The binder covers a broad surface of lysine demethylase 2B: an exposed strand edge, a hydrophobic groove between that strand and a helix, and neighbouring loops rich in aromatic and acidic side chains. The binder's third strand pairs with the exposed edge, its sheet lies against the target helix, and its own helix reaches the loops.

Target sequence: MRVCKTWNRWCCDKRLWTKIDLNHCKSITPLMLSGIIRRQPITLDLSWTNISKKQLSWLINRLPGLRDLLLSGCSWIAVSALCSSSCPLLRTLDVQWVEGLKDAQMRDLLSPPTDNRPGQIDNRSKLRNIVELRLAGLDITDASLRLIIRHMPLLSKLHLSYCNHVTDQSINLLTAVGTTTRDSLTEINLSGEDCNKVTDQCLSFFKRCGNICQIDLRYCKQVTKEGCEQFIAEMSVSVQFGQVEEKLLQKLS

Starting binder: DDDVTVDITTRGGKTLYRYRVRNANGNIVTLWLLRTDDDADNDDGLPPEDRLHRRPYRLKKRLRRR

Structure prediction before any mutation:
């Protein structure tokens, strides 16, 4: 494996290893595991690998500074290592295409851990610092969105492509009065050929978001060109307000 | 004056719309929509920026098994 051969040369300089990319690596060896902990990366990509729960548990327990963890295509059993009180305070989590990760597994992942030290109970999720969450291709429903909103107050970027059971209600929940995601959400991806439960109604909910920047509705068959045009026209208030405000100032002068 | 920009690309019977608008807070909001001449078309005609989001591994595996 080409990555494994260059690995030995990279182990000597920690300042060069803020990101470790093992995407599609066929075998995670003990040498690679020890190399990872020596380098103390900020970003670790283990997507499409056969990493086990035991291996991942071993790593996260020794990587307290890890902030970005990419596990796309890994097994749910492996991902469940993150249910531990030893899970670092991640900023970015990618669990796209993790087979078997459904609403029940999301609840386990987001719930406060049960293996805390005696006398040091923390009622908060270990994933509470997540800013970017990638969930493409999961068999989750709007129920998981309720959990995400409850446990991830800093969420800004949410990727839900090909989540067939997500509806406009998820956007209603994300943008409801009193939620932090109403203000923190900047990017959402809802694209997908089978995402037919998202309609023009989601656009009315997105108007609630003052900081939204990116909305991807590609392949959403129930979202119309006319609905998008209306949304864009309603968002374009600066020219109309400027003209009215300027005329009012002239009259008051 | 130009609060709104619409970029339109048509390939293979599919039309990509990229709407961009400056909102009241001064932020640029970008909205992506893809429309087809017929809903039966499967060729999206777009170069992927992120291949994990456009043509999922799940879809490729199903096609190879048929």
């Amino acid at each position: 494996m080409r990555v494994c051969k260059t690995w030995n040369r990279w182990c000597c300089d920690k300042r060069l290893w803020t990101k470790i990319d093992l995407n599609h690596c066929k075998s995670i060896t003990p040498l690679m595991l020890s190399g990872i902990i020596r380098r103390q990366p900020i970003t670790l990509d283990l997507s499409w690998t056969n990493i086990s729960k035991k291996q991942l548990s071993w790593l996260i327990n020794r990587l307290p500074g890890l902030r970005d963890l990419l596990l796309s295509g890994c097994s749910w059993i492996a991902v469940s290592a993150l249910c531990s009180s030893s899970c670092p305070l991640l900023r970015t989590l990618d669990v796209q295409w993790v087979e078997g990760l459904k609403d029940a597994q999301m609840r386990d992942l987001l719930s406060p851990p049960t293996d805390n030290r005696p006398g040091q109970i923390d009622n908060r999720s270990k994933l509470r610092n997540i800013v970017e969450l990638r969930l493409a291709g999961l068999d989750i429903t709007d129920a998981s969105l309720r959990l995400i909103i409850r446990h991830m107050p800093l969420l800004s970027k949410l990727h839900l492509s090909y989540c067939n059971h997500v509806t406009d209600q998820s956007i209603n929940l994300l943008t409801a009065v009193g939620t932090t995601t109403r203000d923190s959400l900047t990017e959402i991806n809802l694209s997908g050929e089978d995402c037919n439960k998202v309609t023009d109604q989601c656009l009315s909910f997105f108007k609630r978001c003052g900081n939204i920047c990116q909305i991807d509705l590609r392949y959403c068959k129930q979202v119309t060109k006319e609905g998008c045009e209306q949304f864009i026209a309603e968002m374009s208030v600066s020219v109309q307000f400027g003209q009215v405000e300027e005329k009012l100032l002239q009259k008051l002068s | 004056d130009d609060d709104v920009t619409v970029d339109i690309t048509t390939r293979g019977g599919k039309t990509l719309y990229r709407y961009r608008v400056r909102n009241a807070n001064g932020n640029i909001v970008t909205l992506w929509l893809l429309r087809t001449d017929d809903d039966a078309d499967n060729d999206d005609g777009l170069p992927p920026e992120d291949r994990l989001h456009r043509r999922p591994y799940r879809l490729k595996k199903r096609l190879r098994r048929r």

All structures here, and all judgements of whether a mutation strengthens, weakens or maintains binding, are computed rather than measured. Each variant is made from the baseline, the best design so far, and mutations are always in the binder.

## Variant 1: L31Y

What happens when L31Y puts an aromatic ring in the middle of the third strand?

Result: Predicted binding is greatly reduced. The leucine sits among target L203, I215, L217, C228, F231 and I232, whereas the tyrosine variant cannot be placed reliably. The groove probably has no room for a larger ring with a polar tip.

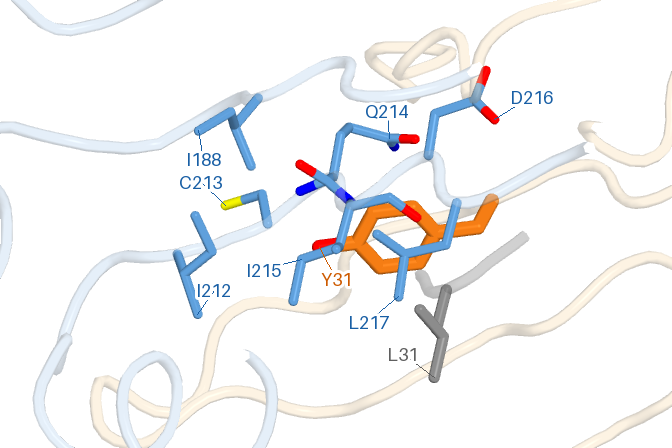
L31Y overlaid on the earlier pose, with the old side chain gray, the new one orange, and target residues including I212, I215 and L217 blue. Throughout, dashed lines are the polar contacts of just the one model drawn; the text follows the consensus of the predictions, so the two can differ.

## Variant 2: P56L

How does P56L, in the binder's helix, affect the complex?

Result: It is predicted to stabilize the complex and becomes the baseline. Proline touches target W97, while leucine reaches both W97 and W48. The pose shifts, and binder N23 gains a hydrogen bond to the backbone of target G210. Leucine plausibly covers the tryptophans better and also suits a helix better.

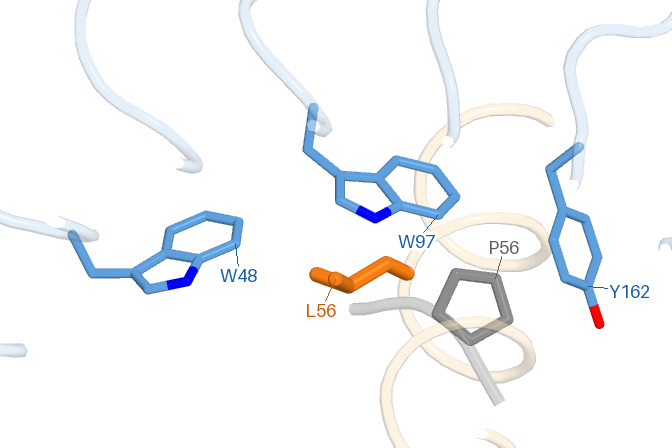
P56L beside target W48, W97 and Y162.

## Variant 3: L34W

What does extra bulk do near the end of the third strand, with L34W?

Result: The modelled interaction gets weaker, so leucine stays. Both side chains lie against target R218 and Y219, so the larger ring finds no new partner. Binder V29 also loses contact with target F231, which may reflect a less snug strand.

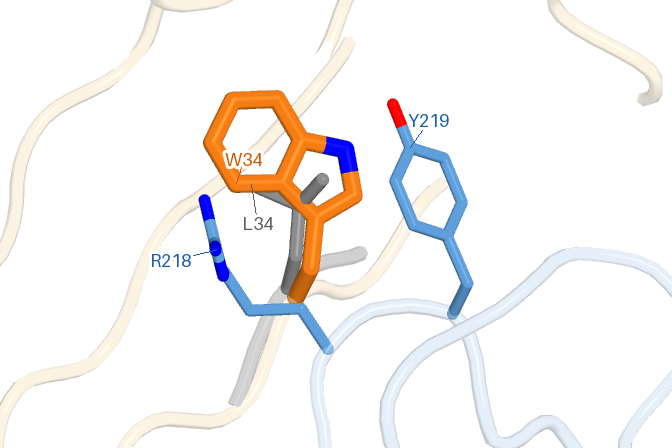
L34W beside target R218 and Y219.

## Variant 4: R35K+R58Y

What comes of replacing two arginines, in the third strand and the helix, with R35K+R58Y?

Result: The predicted effect is negative, and the pair is dropped. K35 keeps the hydrogen bond to the backbone of target V223. Y58, however, cannot form arginine's salt bridge with target E193, and binder Y57 also loses contact with that glutamate. The missing charge pair is a plausible cause, though neither mutation is tested alone.

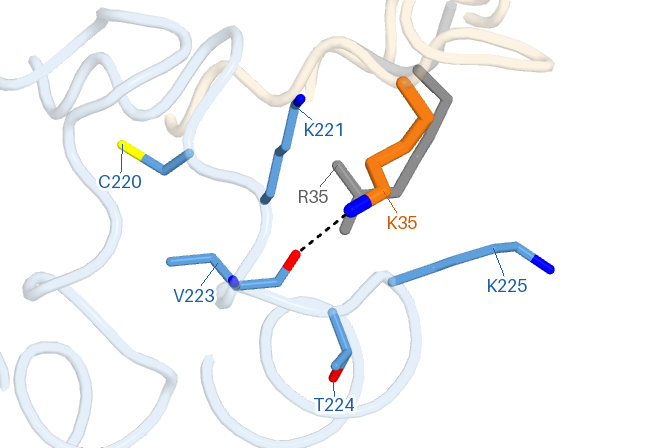
R35K near target K221, V223 and K225.

## Variant 5: D1S+N27I

How does the binder fare with D1S+N27I, at its N-terminus and the start of the third strand?

Result: Predicted binding is improved, and both mutations enter the baseline. Position 1 only grazes target S236 either way. Position 27 trades a hydrogen bond to the backbone of target G210 for packing against N211 and C213. That packing may explain the gain, but a contribution from D1S cannot be excluded.

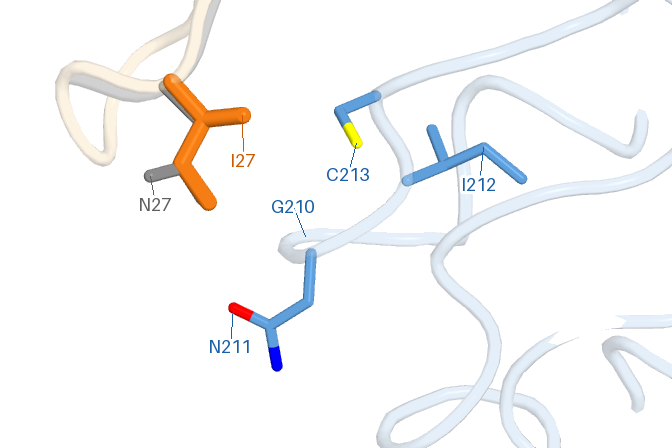
N27I beside target G210, N211 and C213.

## Variant 6: N25R+I27R

What if N25R+I27R places two arginines where a loop leads into the third strand?

Result: Predicted binding is essentially unchanged, and the baseline stands. R25 keeps the hydrogen bond to the backbone of target G210. R27 still rests on target N211 and C213 and adds a hydrogen bond to N211. Arginine's long aliphatic stem may stand in for isoleucine.

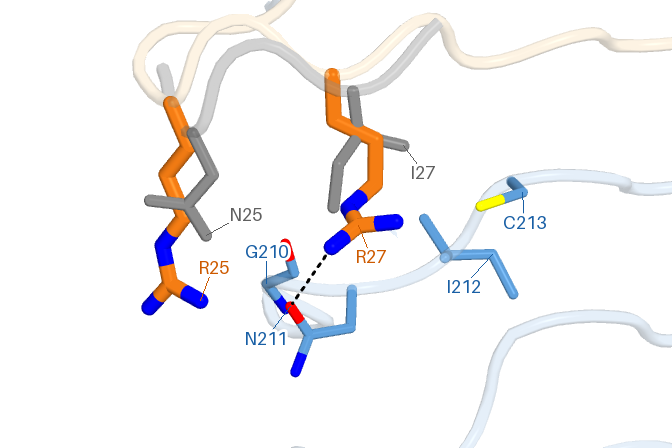
N25R+I27R beside target G210, N211 and C213.

## Variant 7: Y19E+L34V

What follows from Y19E+L34V, which adds an acid to the second strand and shortens a side chain on the third?

Result: The pair is expected to hurt badly and is discarded. Y19 spans target C228, E229 and I232, but glutamate retains only I232 and may be repelled by E229. V34 still touches target R218 and Y219. Binder Y17, L31 and L33 also lose contacts, suggesting a loosened sheet, though the blame cannot be divided between the mutations.

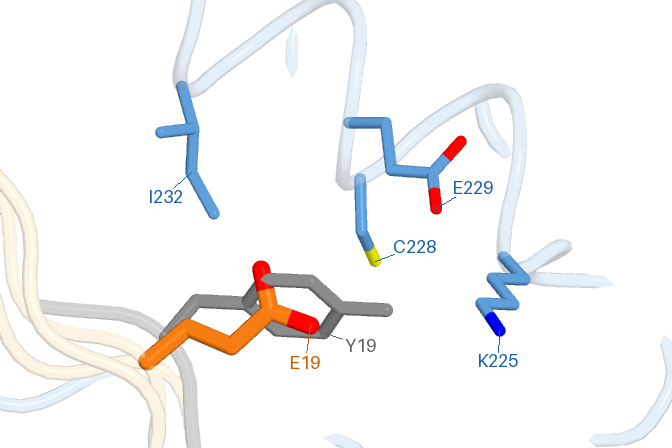
Y19E near target K225, C228, E229 and I232.

## Variant 8: N23I+R35K

How does the complex respond to N23I+R35K, at the ends of the second and third strands?

Result: The modelled interaction gets much weaker, and neither mutation is kept. The binder adopts a different pose, losing the hydrogen bonds from these positions to the backbones of target G210 and V223, along with N23's packing on target M235. K35 held its bond in variant 4, which casts suspicion on N23I without isolating it.

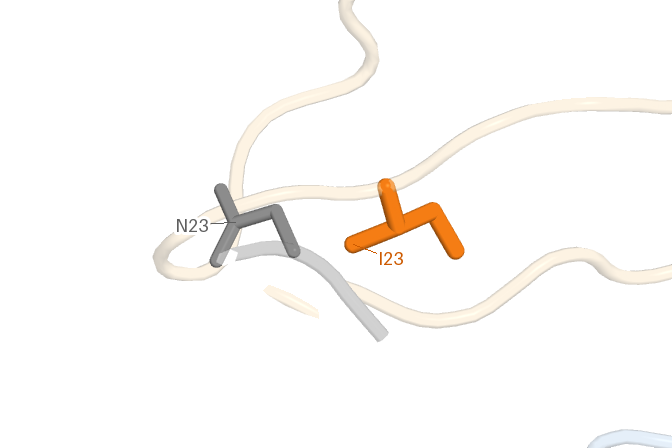
N23I, with the old binder overlaid on the new pose and no target residue near enough to draw.

## Variant 9: D37E

Does lengthening an acidic loop residue with D37E make a difference?

Result: The predicted effect is about neutral, so aspartate remains. Neither side chain makes lasting contact with the target, which probably explains the indifference.

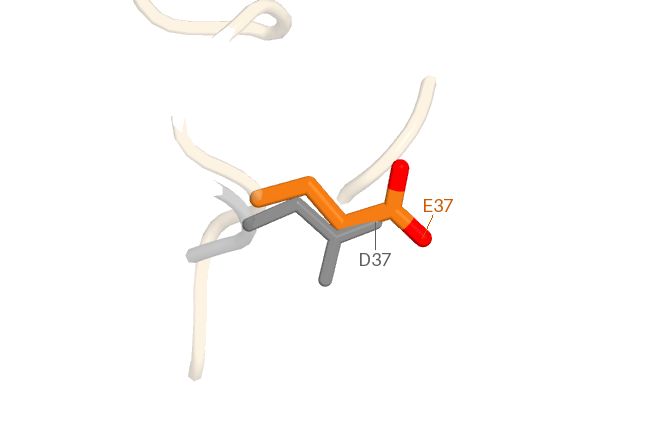
D37E, with no target residue close enough to show.

## Variant 10: D3N

What about D3N, which removes a charge near the N-terminus?

Result: Predicted binding stays much the same, and the baseline is retained. Aspartate brushes target V239 and asparagine settles against it, but this peripheral contact seems to count for little.

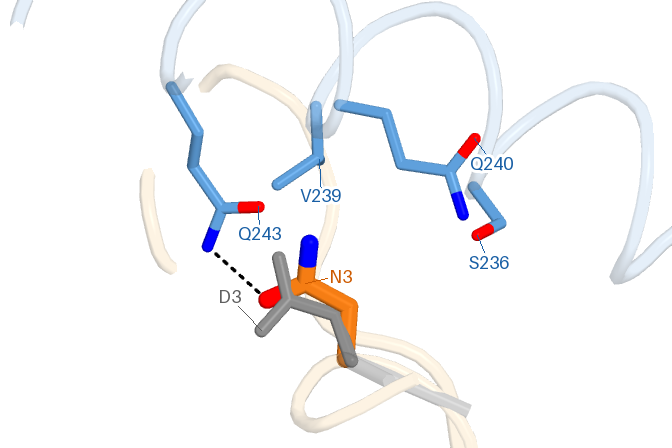
D3N near target S236, V239 and Q240.

## Variant 11: L34D+P47Y

Which way does L34D+P47Y, in the third strand and the long loop after it, move the prediction?

Result: It is predicted to destabilize the complex and is set aside. D34 still contacts target R218 and Y219 but forms no salt bridge, and position 47 only skims R218 before and after. Binder N23 loses its bond to target G210, and binder V29 its contact with target F231. Aspartate may be a poorer packing partner, or the loop may miss proline's rigidity.

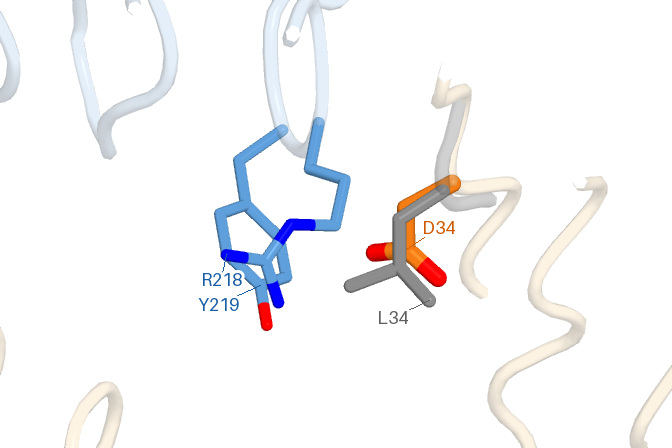
L34D beside target R218 and Y219.

## Variant 12: R22K+L31E

What happens when R22K+L31E swaps one base for another on the second strand and puts an acid on the third?

Result: The predicted effect is strongly negative, and the baseline holds. The pose changes, and neither new residue keeps a stable contact. R22 was only lightly touching target M235 and V239, whereas L31 filled the groove. The cost of burying a charge there is the likelier explanation.

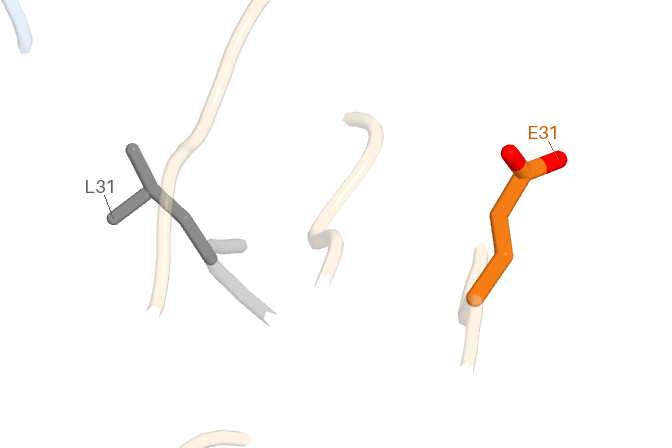
L31E, with the old binder overlaid on the new pose and no target residue within drawing range.

## Variant 13: N25R

What does the loop mutation N25R do by itself?

Result: The modelled interaction is about as strong as before, so asparagine stays. Arginine preserves the bond to the backbone of target G210, packs against that residue and adds a bond to N211. Losses elsewhere may offset this: binder N23 lets go of target G210, and binder L46 and D50 of target Y219.

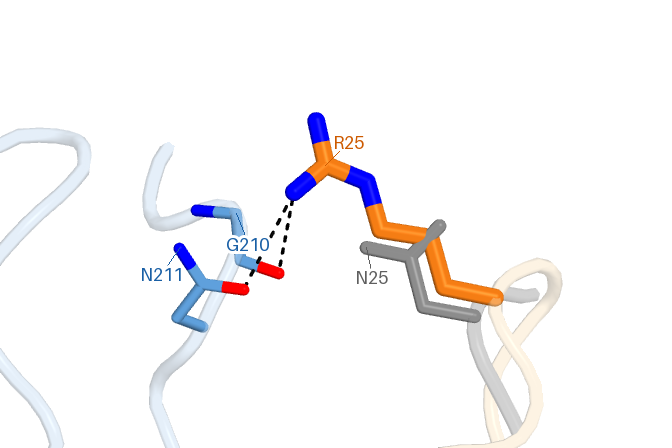
N25R beside target G210 and N211.

## Variant 14: L33Q+K60Y

How does L33Q+K60Y fare, with an amide on the third strand and an aromatic ring on the helix?

Result: Predicted binding is reduced, and the pair is not adopted. L33 packs against target V223, K225 and C228. Glutamine keeps only the C228 packing, while hydrogen bonding to the backbones of C220 and V223. Y60 touches target W97 but gives up lysine's salt bridge with D139 and its bond to the G137 backbone. Together, the new contacts apparently fail to repay those lost.

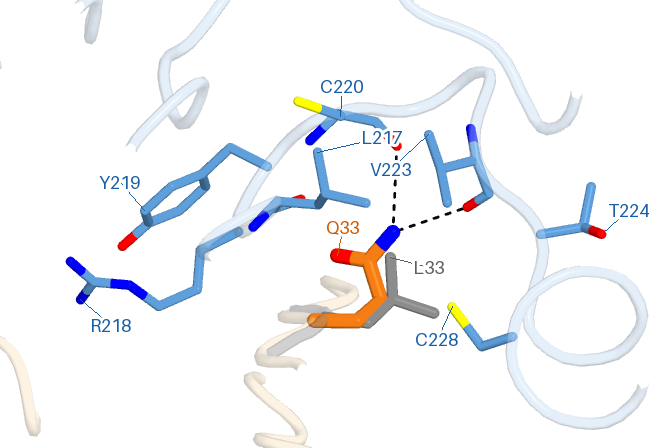
L33Q among target C220, V223 and C228.

## Variant 15: Y57F+R58H

What is the effect of Y57F+R58H, at adjacent helix positions?

Result: This pair is predicted to destabilize the complex severely and is rejected. F57 still lies against target Y162, E193 and D194, but loses W97 and, lacking a hydroxyl, the hydrogen bonds to N164 and D194. H58 scarcely reaches target E193, where arginine made a salt bridge. Either loss, or both, could be responsible.

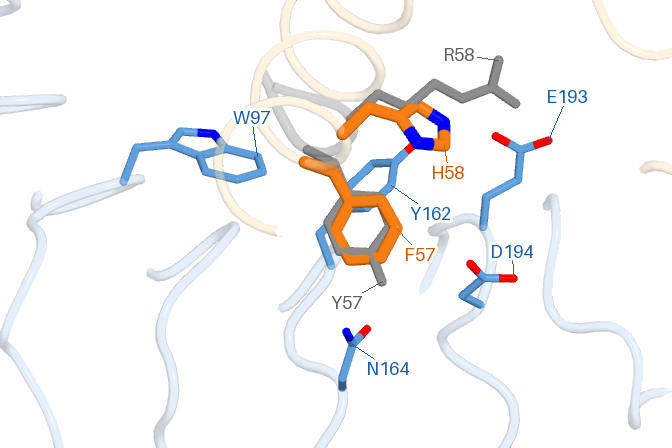
Y57F+R58H near target W97, Y162, N164, E193 and D194.

## What this target wants

The best design is variant 5, carrying D1S+N27I+P56L. Its predicted binding is far better than that of the starting binder, and its interface is modelled with confidence.

Final binder: SDDVTVDITTRGGKTLYRYRVRNANGIIVTLWLLRTDDDADNDDGLPPEDRLHRRLYRLKKRLRRR

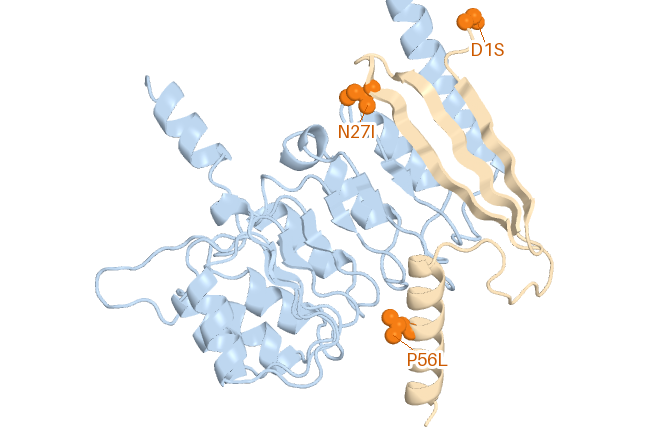
The final complex, with the target pale blue, the binder pale orange, and side chains that differ from the start shown as orange spheres.

The predictions favor a binder strand that pairs its backbone with the target's edge through T30 and W32, flanked by medium-sized hydrophobic side chains. Leucine suits position 31, in the groove, and position 34, against target R218 and Y219. Paired mutations also point to leucine at 33, tyrosine at 19, a hydrogen-bonding asparagine at 23, and a side chain at 27 that can pack on target N211 and C213.

On the binder's helix, the clearest predicted gain comes from leucine at 56, against target W48 and W97. The nearby acidic loops appear to prefer a hydroxyl-bearing tyrosine at 57 and positive charges at 58 and 60, although that evidence also comes from pairs.

Binder positions 3, 25 and 37 tolerate the substitutions tried, with no predicted benefit. The predictions argue against bulky rings at 31 or 34, a charge in the hydrophobic groove, and giving up the helix's salt bridges and hydrogen bonds.